Antibody substitutions against a DUF2283 domain-containing protein

The target is a DUF2283 domain-containing protein: MAEEVKKIVNAIPMLLNFPAKRFHVDYDKEADVLYISFERPQKATDTEVTDEGILLRFRENKLVGITILNASRFKVKA

The starting antibody Fv, numbered sequentially along each chain: VH: QVQLVQSGAEVKKPGASVKVSCKAFGYSYKHYFIHWVRQAPGQGLEWVGWILPRNDITRYAQKFQGRVTMTRDTSISTAYMELSRLRSDDTAVYYCARTRMTKDTIEGSWGQGTMVTVSS VL: DIQMTQSPSSVSASVGDRVTIACQASQYANYIMNWYQQRPGKAPQLLIYATSNRASGVPSRFSGSGSGTDFTLTINSLQPEDFATYYCQQELEVRTTFGGGTKLEIK

Co-folded model of the target and the binder:
Amino acid sequence: MAEEVKKIVNAIPMLLNFPAKRFHVDYDKEADVLYISFERPQKATDTEVTDEGILLRFRENKLVGITILNASRFKVKA
Amino acid sequence: QVQLVQSGAEVKKPGASVKVSCKAFGYSYKHYFIHWVRQAPGQGLEWVGWILPRNDITRYAQKFQGRVTMTRDTSISTAYMELSRLRSDDTAVYYCARTRMTKDTIEGSWGQGTMVTVSS
Amino acid sequence: DIQMTQSPSSVSASVGDRVTIACQASQYANYIMNWYQQRPGKAPQLLIYATSNRASGVPSRFSGSGSGTDFTLTINSLQPEDFATYYCQQELEVRTTFGGGTKLEIK
């Protein structure tokens, strides 16, 4: 419990430095896909795929969401 | 300009397997989803699955889970779909397609289709 | 999986008519909604992407709209070359689904 809370607290600086006002986060455990929306609805018009299999969702040139395929591969070992 | 060229027609017996190829020309295909979509005679379009070639990540429609395998050979810009334990209702034209996913993509590129006929 | 209900399944219309084709998703989601035209014996071709954007070379008589779960394709002033089957398609990142299709016949 305390160790998990510490990990969350350590992520706070990264969240505050990201230029989004809102983060709606859904994890689809069955599909192993993590969805992060910065706007809802996203109304995305384009998607860009990174080498790590992260989908960057854009409306025109504005980043409106991130979809992370096979998300469990990003878990940090304890 | 993007072209997707598929392998030729196949005739198979029930219980066999088929492997269809899709070669991409004129772009770096490994950063785009390659979808496989089939169309039985007189029927609509049915999504089979996709592969993301650079990452070797695949997703299959529930109906095909366990019978389909999608692979790729990035050195020759070719994606493959293998469907096993064929039955007569697998008779269809199988298309590979790069549907619109990025602002860098030429929109809606489809292969010419591969007819797969399953009959006894 | 998300289901796409497309209606009507077929429509007969005359040259010059306005035709509207509907597509309804079974759940609200962050769709990229596309429309395809398929002429007999040909592979499908992208017509509209992201709800309302025409693909390159698509005539202005084709327009798309929609929000939430309800999306439409409209053809203003139908031309003889528009005889084809039309499919809606949703791209929800890791899954895609096509509508059942609408066959457009010219009277």

All structures and binding outcomes here are computational predictions, and none has been measured.

Step 1. The starting design is the first reference, and light-chain L92W replaces a CDR-L3 leucine that has no lasting contact with the target. The result is a large predicted gain, and the variant becomes the reference. The tryptophan rests against target Y35 and Q42, while its backbone hydrogen-bonds to target R57. CDR-L1 also gains contacts with target R40, P41 and K43, though heavy-chain K103 loses a hydrogen bond. The broad ring probably fills space that leucine cannot.

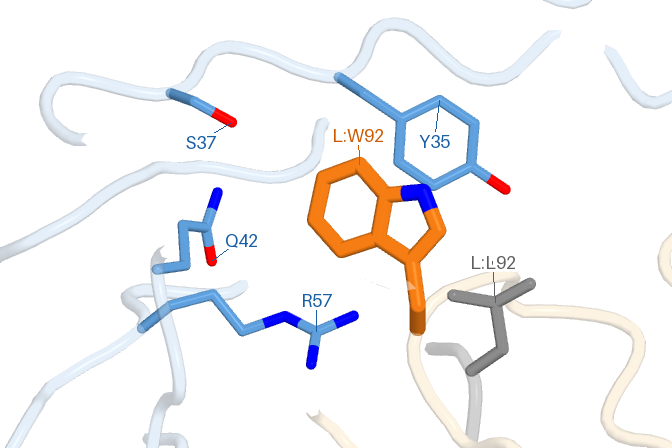
Light-chain L92W, with the old side chain in gray, the new one in orange, and target Y35, S37, Q42 and R57 in blue. Here and below, any dashes link polar atoms that lie close in one sampled model; a bond that most other predictions lack is treated as absent in the text.

Step 2. Light-chain N30D puts a charge on a CDR-L1 residue that touches target Q42 and hydrogen-bonds to the backbone of Q42 and K43. Predicted binding is about the same, so the reference stays. Aspartate still bonds to both residues and also touches target P41. Gains and losses elsewhere may cancel out.

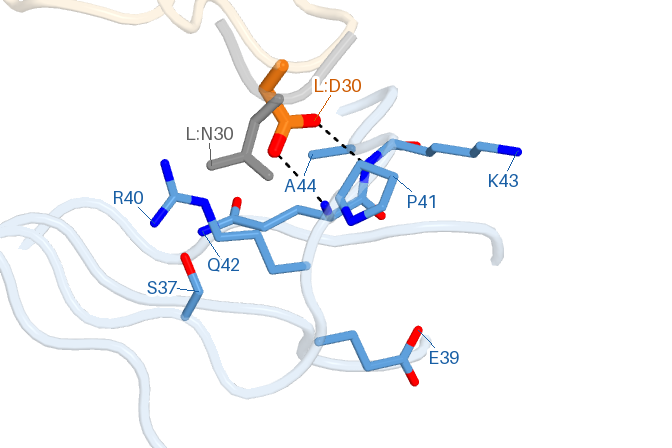
Light-chain N30D beside target P41, Q42 and K43.

Step 3. Heavy-chain N55K changes a CDR-H2 asparagine that hydrogen-bonds to the backbone of target T50 and D51. The variant underperforms the reference in silico. Lysine lies against D51 and keeps that bond, but loses the one to T50 and forms no salt bridge. A short amide seems to suit this stretch of backbone better.

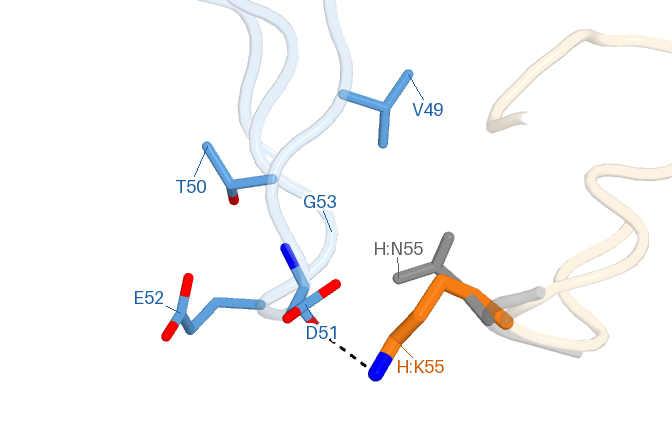
Heavy-chain N55K near target T50, D51 and E52.

Step 4. Light-chain Y28V removes a CDR-L1 ring that lies against target R40 and P41. This is predicted to weaken binding greatly. Valine makes no lasting contact, and light-chain N30, I32 and S52 lose contacts with target K43. The tyrosine's reach may help hold this whole target loop against the light chain.

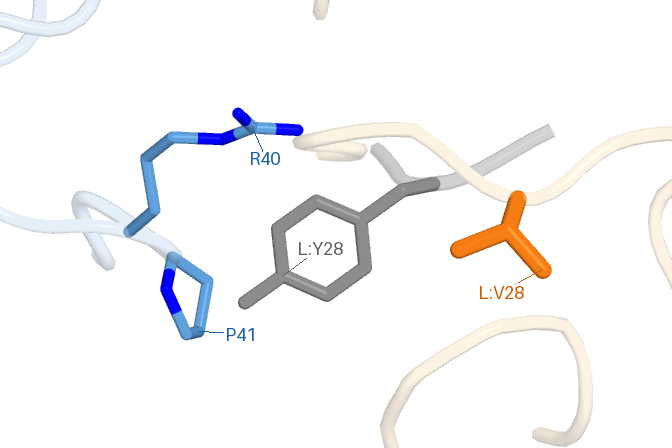
Light-chain Y28V with target R40 and P41.

Step 5. Heavy-chain T99F enlarges a CDR-H3 residue that makes no persistent target contact. The substitution is predicted to stabilize the complex and joins light-chain L92W in the reference. Phenylalanine does not engage the target either, and heavy-chain N55 loses its bond to target T50, so the contacts do not explain the gain. The ring might support the loop from within the antibody.

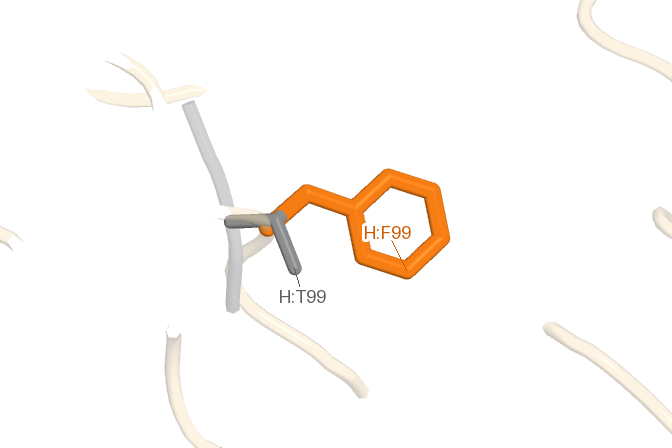
Heavy-chain T99F, with no target residue close enough to draw.

Step 6. Heavy-chain R54S shortens a CDR-H2 arginine that forms a salt bridge with target D51. The outcome is a predicted loss. Serine still touches D51 but cannot pair with its charge, which suggests that contact alone is not enough here.

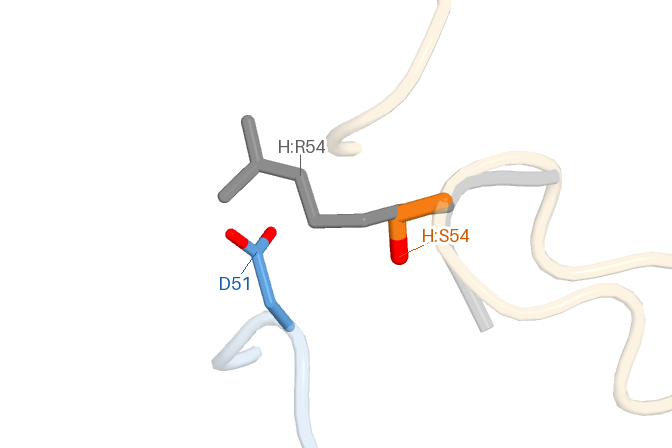
Heavy-chain R54S beside target D51.

Step 7. Light-chain R95I puts a hydrophobic side chain in place of the CDR-L3 arginine that pairs with target E30. It is predicted to destabilize the complex severely. Isoleucine finds no stable partner, and CDR-L1 loses contacts with target R40, P41 and K43. The salt bridge may help position the light chain as well as attract the target.

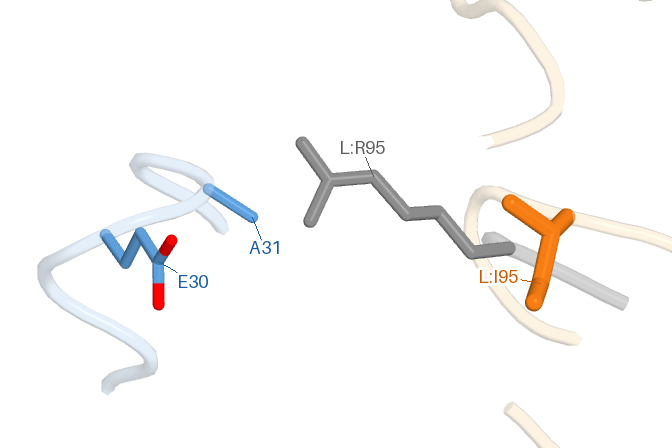
Light-chain R95I near target E30 and A31.

Step 8. Light-chain Y31I swaps out a CDR-L1 tyrosine that sits against target P41 and K43. The variant underperforms in silico. Isoleucine keeps neither contact, and its neighbors lose contacts with target R40 and K43. Light-chain I32 and E93 gain others, but these apparently cannot replace a flat ring lying along the loop.

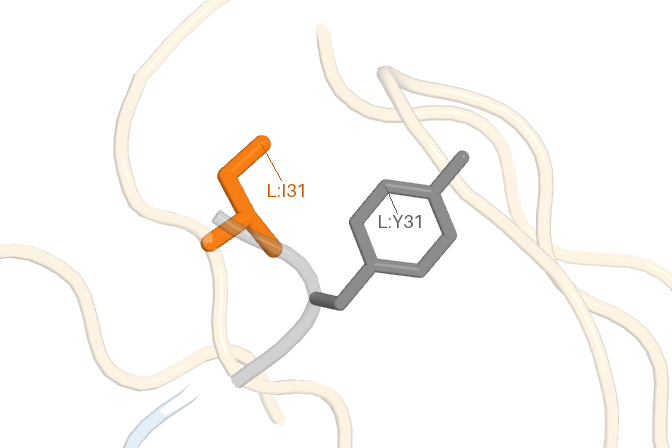
Light-chain Y31I, with the old binder overlaid on the new pose and no target residue close enough to draw.

Step 9. Light-chain A50I adds bulk where CDR-L2 meets target T45. A large predicted loss follows. Isoleucine still touches T45, but heavy-chain F33 and L52 lose their packing against target V49, as does heavy-chain M101 against target T47. The larger side chain may act as a wedge, shifting that target strand away from the heavy chain.

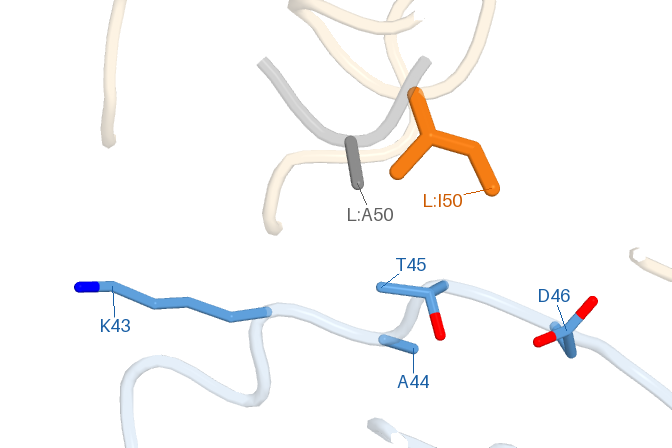
Light-chain A50I with target K43, A44, T45 and D46.

Step 10. Heavy-chain N55K returns, now on a reference where the asparagine bonds only to the backbone of target D51. It is again predicted to weaken binding. Lysine retains that bond and rests against D51, so the missing bond to target T50 in step 3 cannot be the whole explanation. Restraining a long, flexible side chain may carry its own cost.

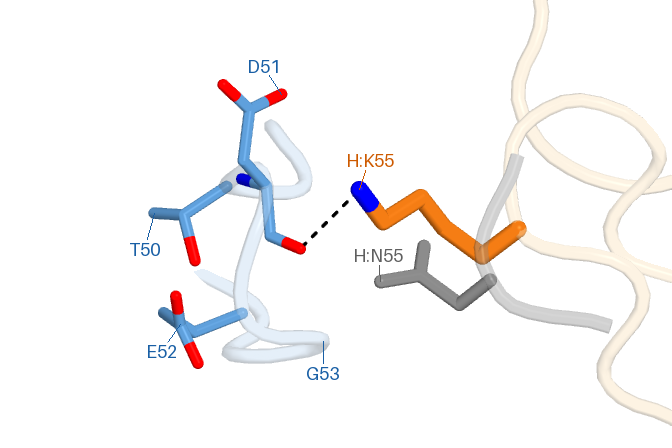
Heavy-chain N55K alongside target T50, D51, E52 and G53.

Step 11. Heavy-chain I57V trims a CDR-H2 side chain that leans on target L69. The variant ties with the reference in silico and is not kept. Valine only grazes target L69 and N70, so close packing at this position appears to contribute little.

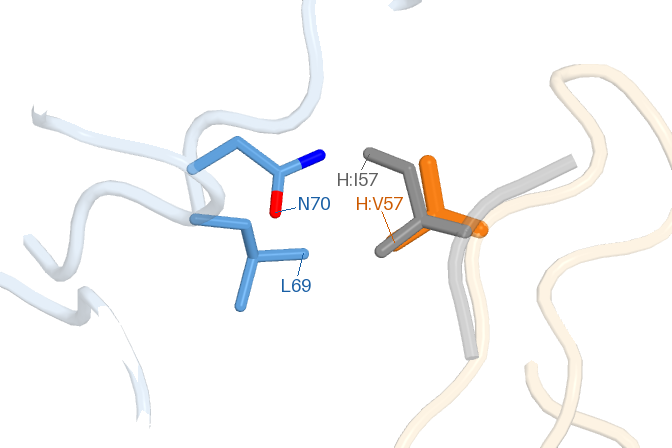
Heavy-chain I57V near target L69 and N70.

Step 12. Light-chain S52Y replaces a CDR-L2 serine that hydrogen-bonds to target K43. Predicted binding hardly moves, and the serine stays. Tyrosine just brushes K43, and light-chain I32 loses its contact with that residue. The serine's bond is probably worth little, as is common when water can take over.

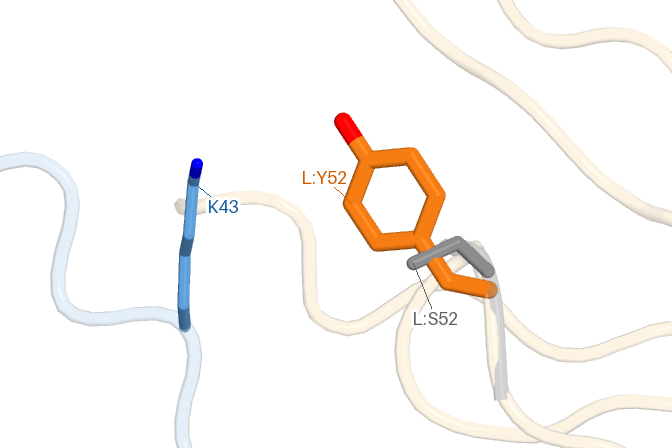
Light-chain S52Y beside target K43.

Step 13. Light-chain N30D is repeated on the current reference, where the asparagine still bonds to the backbone of target Q42 and K43. The substitution is again neutral in silico and is left out. Aspartate bonds to the same residues and touches target P41 and Q42, suggesting that size and hydrogen bonding matter more here than charge.

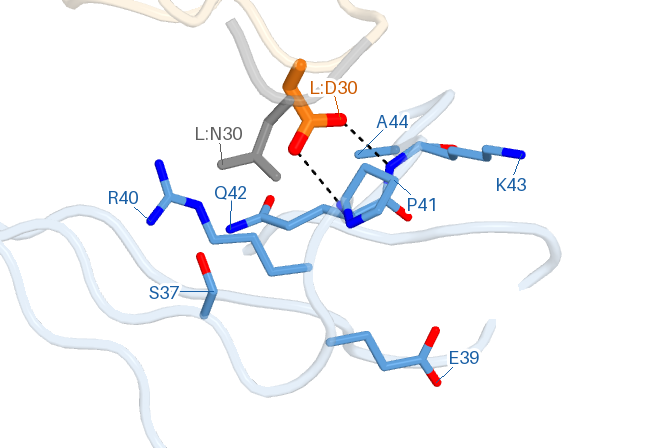
Light-chain N30D alongside target P41, Q42 and K43.

Step 14. Heavy-chain R100S removes a CDR-H3 arginine that forms a salt bridge with target D46 and a hydrogen bond to the backbone of target T45. This is predicted to destabilize the complex. Serine makes neither interaction, and heavy-chain M101 loses its packing against target T47. Both length and positive charge are likely to matter.

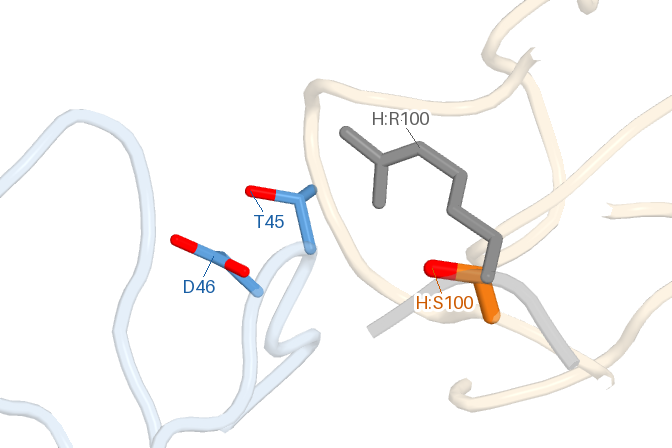
Heavy-chain R100S with target T45 and D46.

Step 15. Light-chain I32M lengthens a CDR-L1 side chain that touches target K43. There is no clear predicted gain or loss, so the reference stands. Methionine reaches target A44 and R57 as well as K43. However, light-chain E91 loses its bond to target R57 and light-chain V94 parts from target L69, which may offset the extra packing.

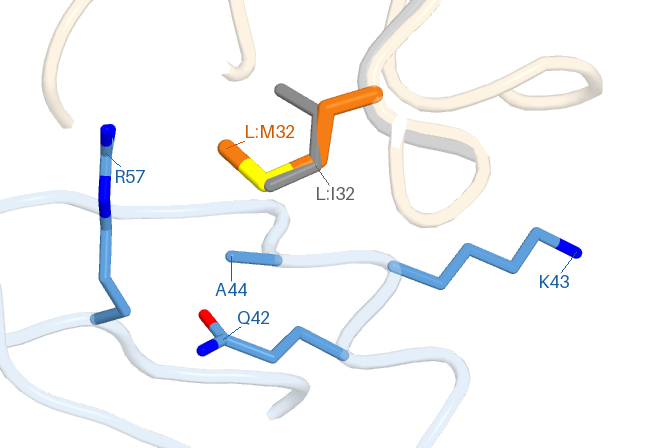
Light-chain I32M among target Q42, K43, A44 and R57.

Step 16. Light-chain W92E puts an acid in place of the tryptophan that contacts target Y35, Q42 and R57. The variant underperforms in silico. Like the original leucine, glutamate has no lasting target contact, and the CDR-L1 contacts gained in step 1 disappear. This supports the idea that a large ring helps seat the neighboring loop.

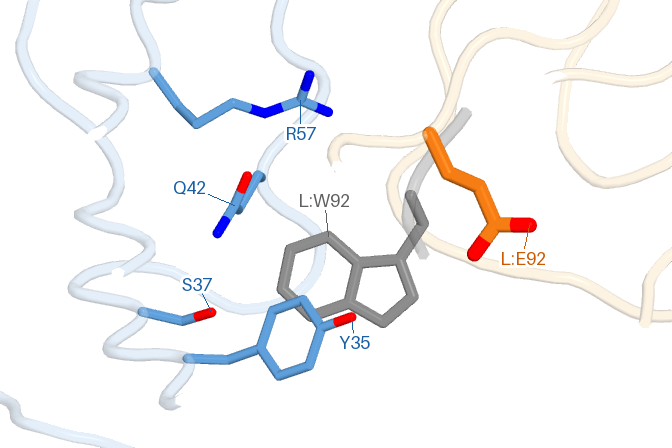
Light-chain W92E with target Y35, S37, Q42 and R57.

The best design is the reference from step 5, carrying light-chain L92W and heavy-chain T99F. It far outperforms the start in silico, and its interface is predicted with confidence.

Its sequence is: VH: QVQLVQSGAEVKKPGASVKVSCKAFGYSYKHYFIHWVRQAPGQGLEWVGWILPRNDITRYAQKFQGRVTMTRDTSISTAYMELSRLRSDDTAVYYCARFRMTKDTIEGSWGQGTMVTVSS VL: DIQMTQSPSSVSASVGDRVTIACQASQYANYIMNWYQQRPGKAPQLLIYATSNRASGVPSRFSGSGSGTDFTLTINSLQPEDFATYYCQQEWEVRTTFGGGTKLEIK

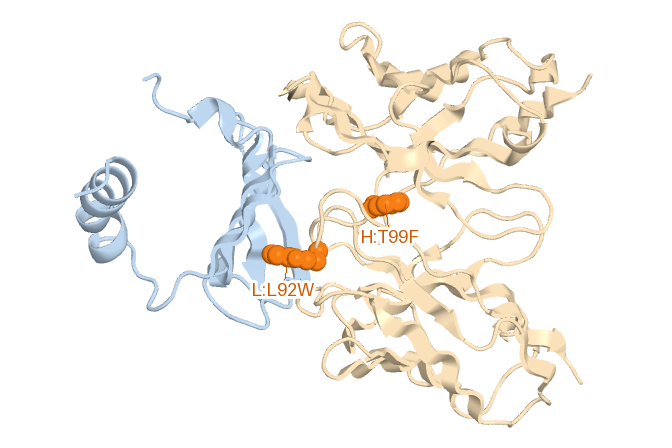
The final complex, with the target in pale blue, the binder in pale orange and the side chains that differ from the start as orange spheres.

Against this target, the predictions favor aromatic rings around target Y35 and the loop from R40 to K43: tryptophan at light-chain 92 and tyrosines at light-chain 28 and 31. They also favor arginines facing the target's acids, with light-chain R95 at E30, heavy-chain R100 at D46 and heavy-chain R54 at D51. Heavy-chain 99 does better as phenylalanine than as threonine, despite making no direct contact. Heavy-chain F33, W50 and L52 and light-chain V94 cover hydrophobic target V33, V49, L55 and L69 in the model, though no substitution tests them.

The predictions argue against trading those rings or arginines for smaller side chains, adding bulk at light-chain A50, or placing lysine at heavy-chain 55. Light-chain 30, 32 and 52 and heavy-chain 57 each tolerate the alternative tried, with no predicted benefit.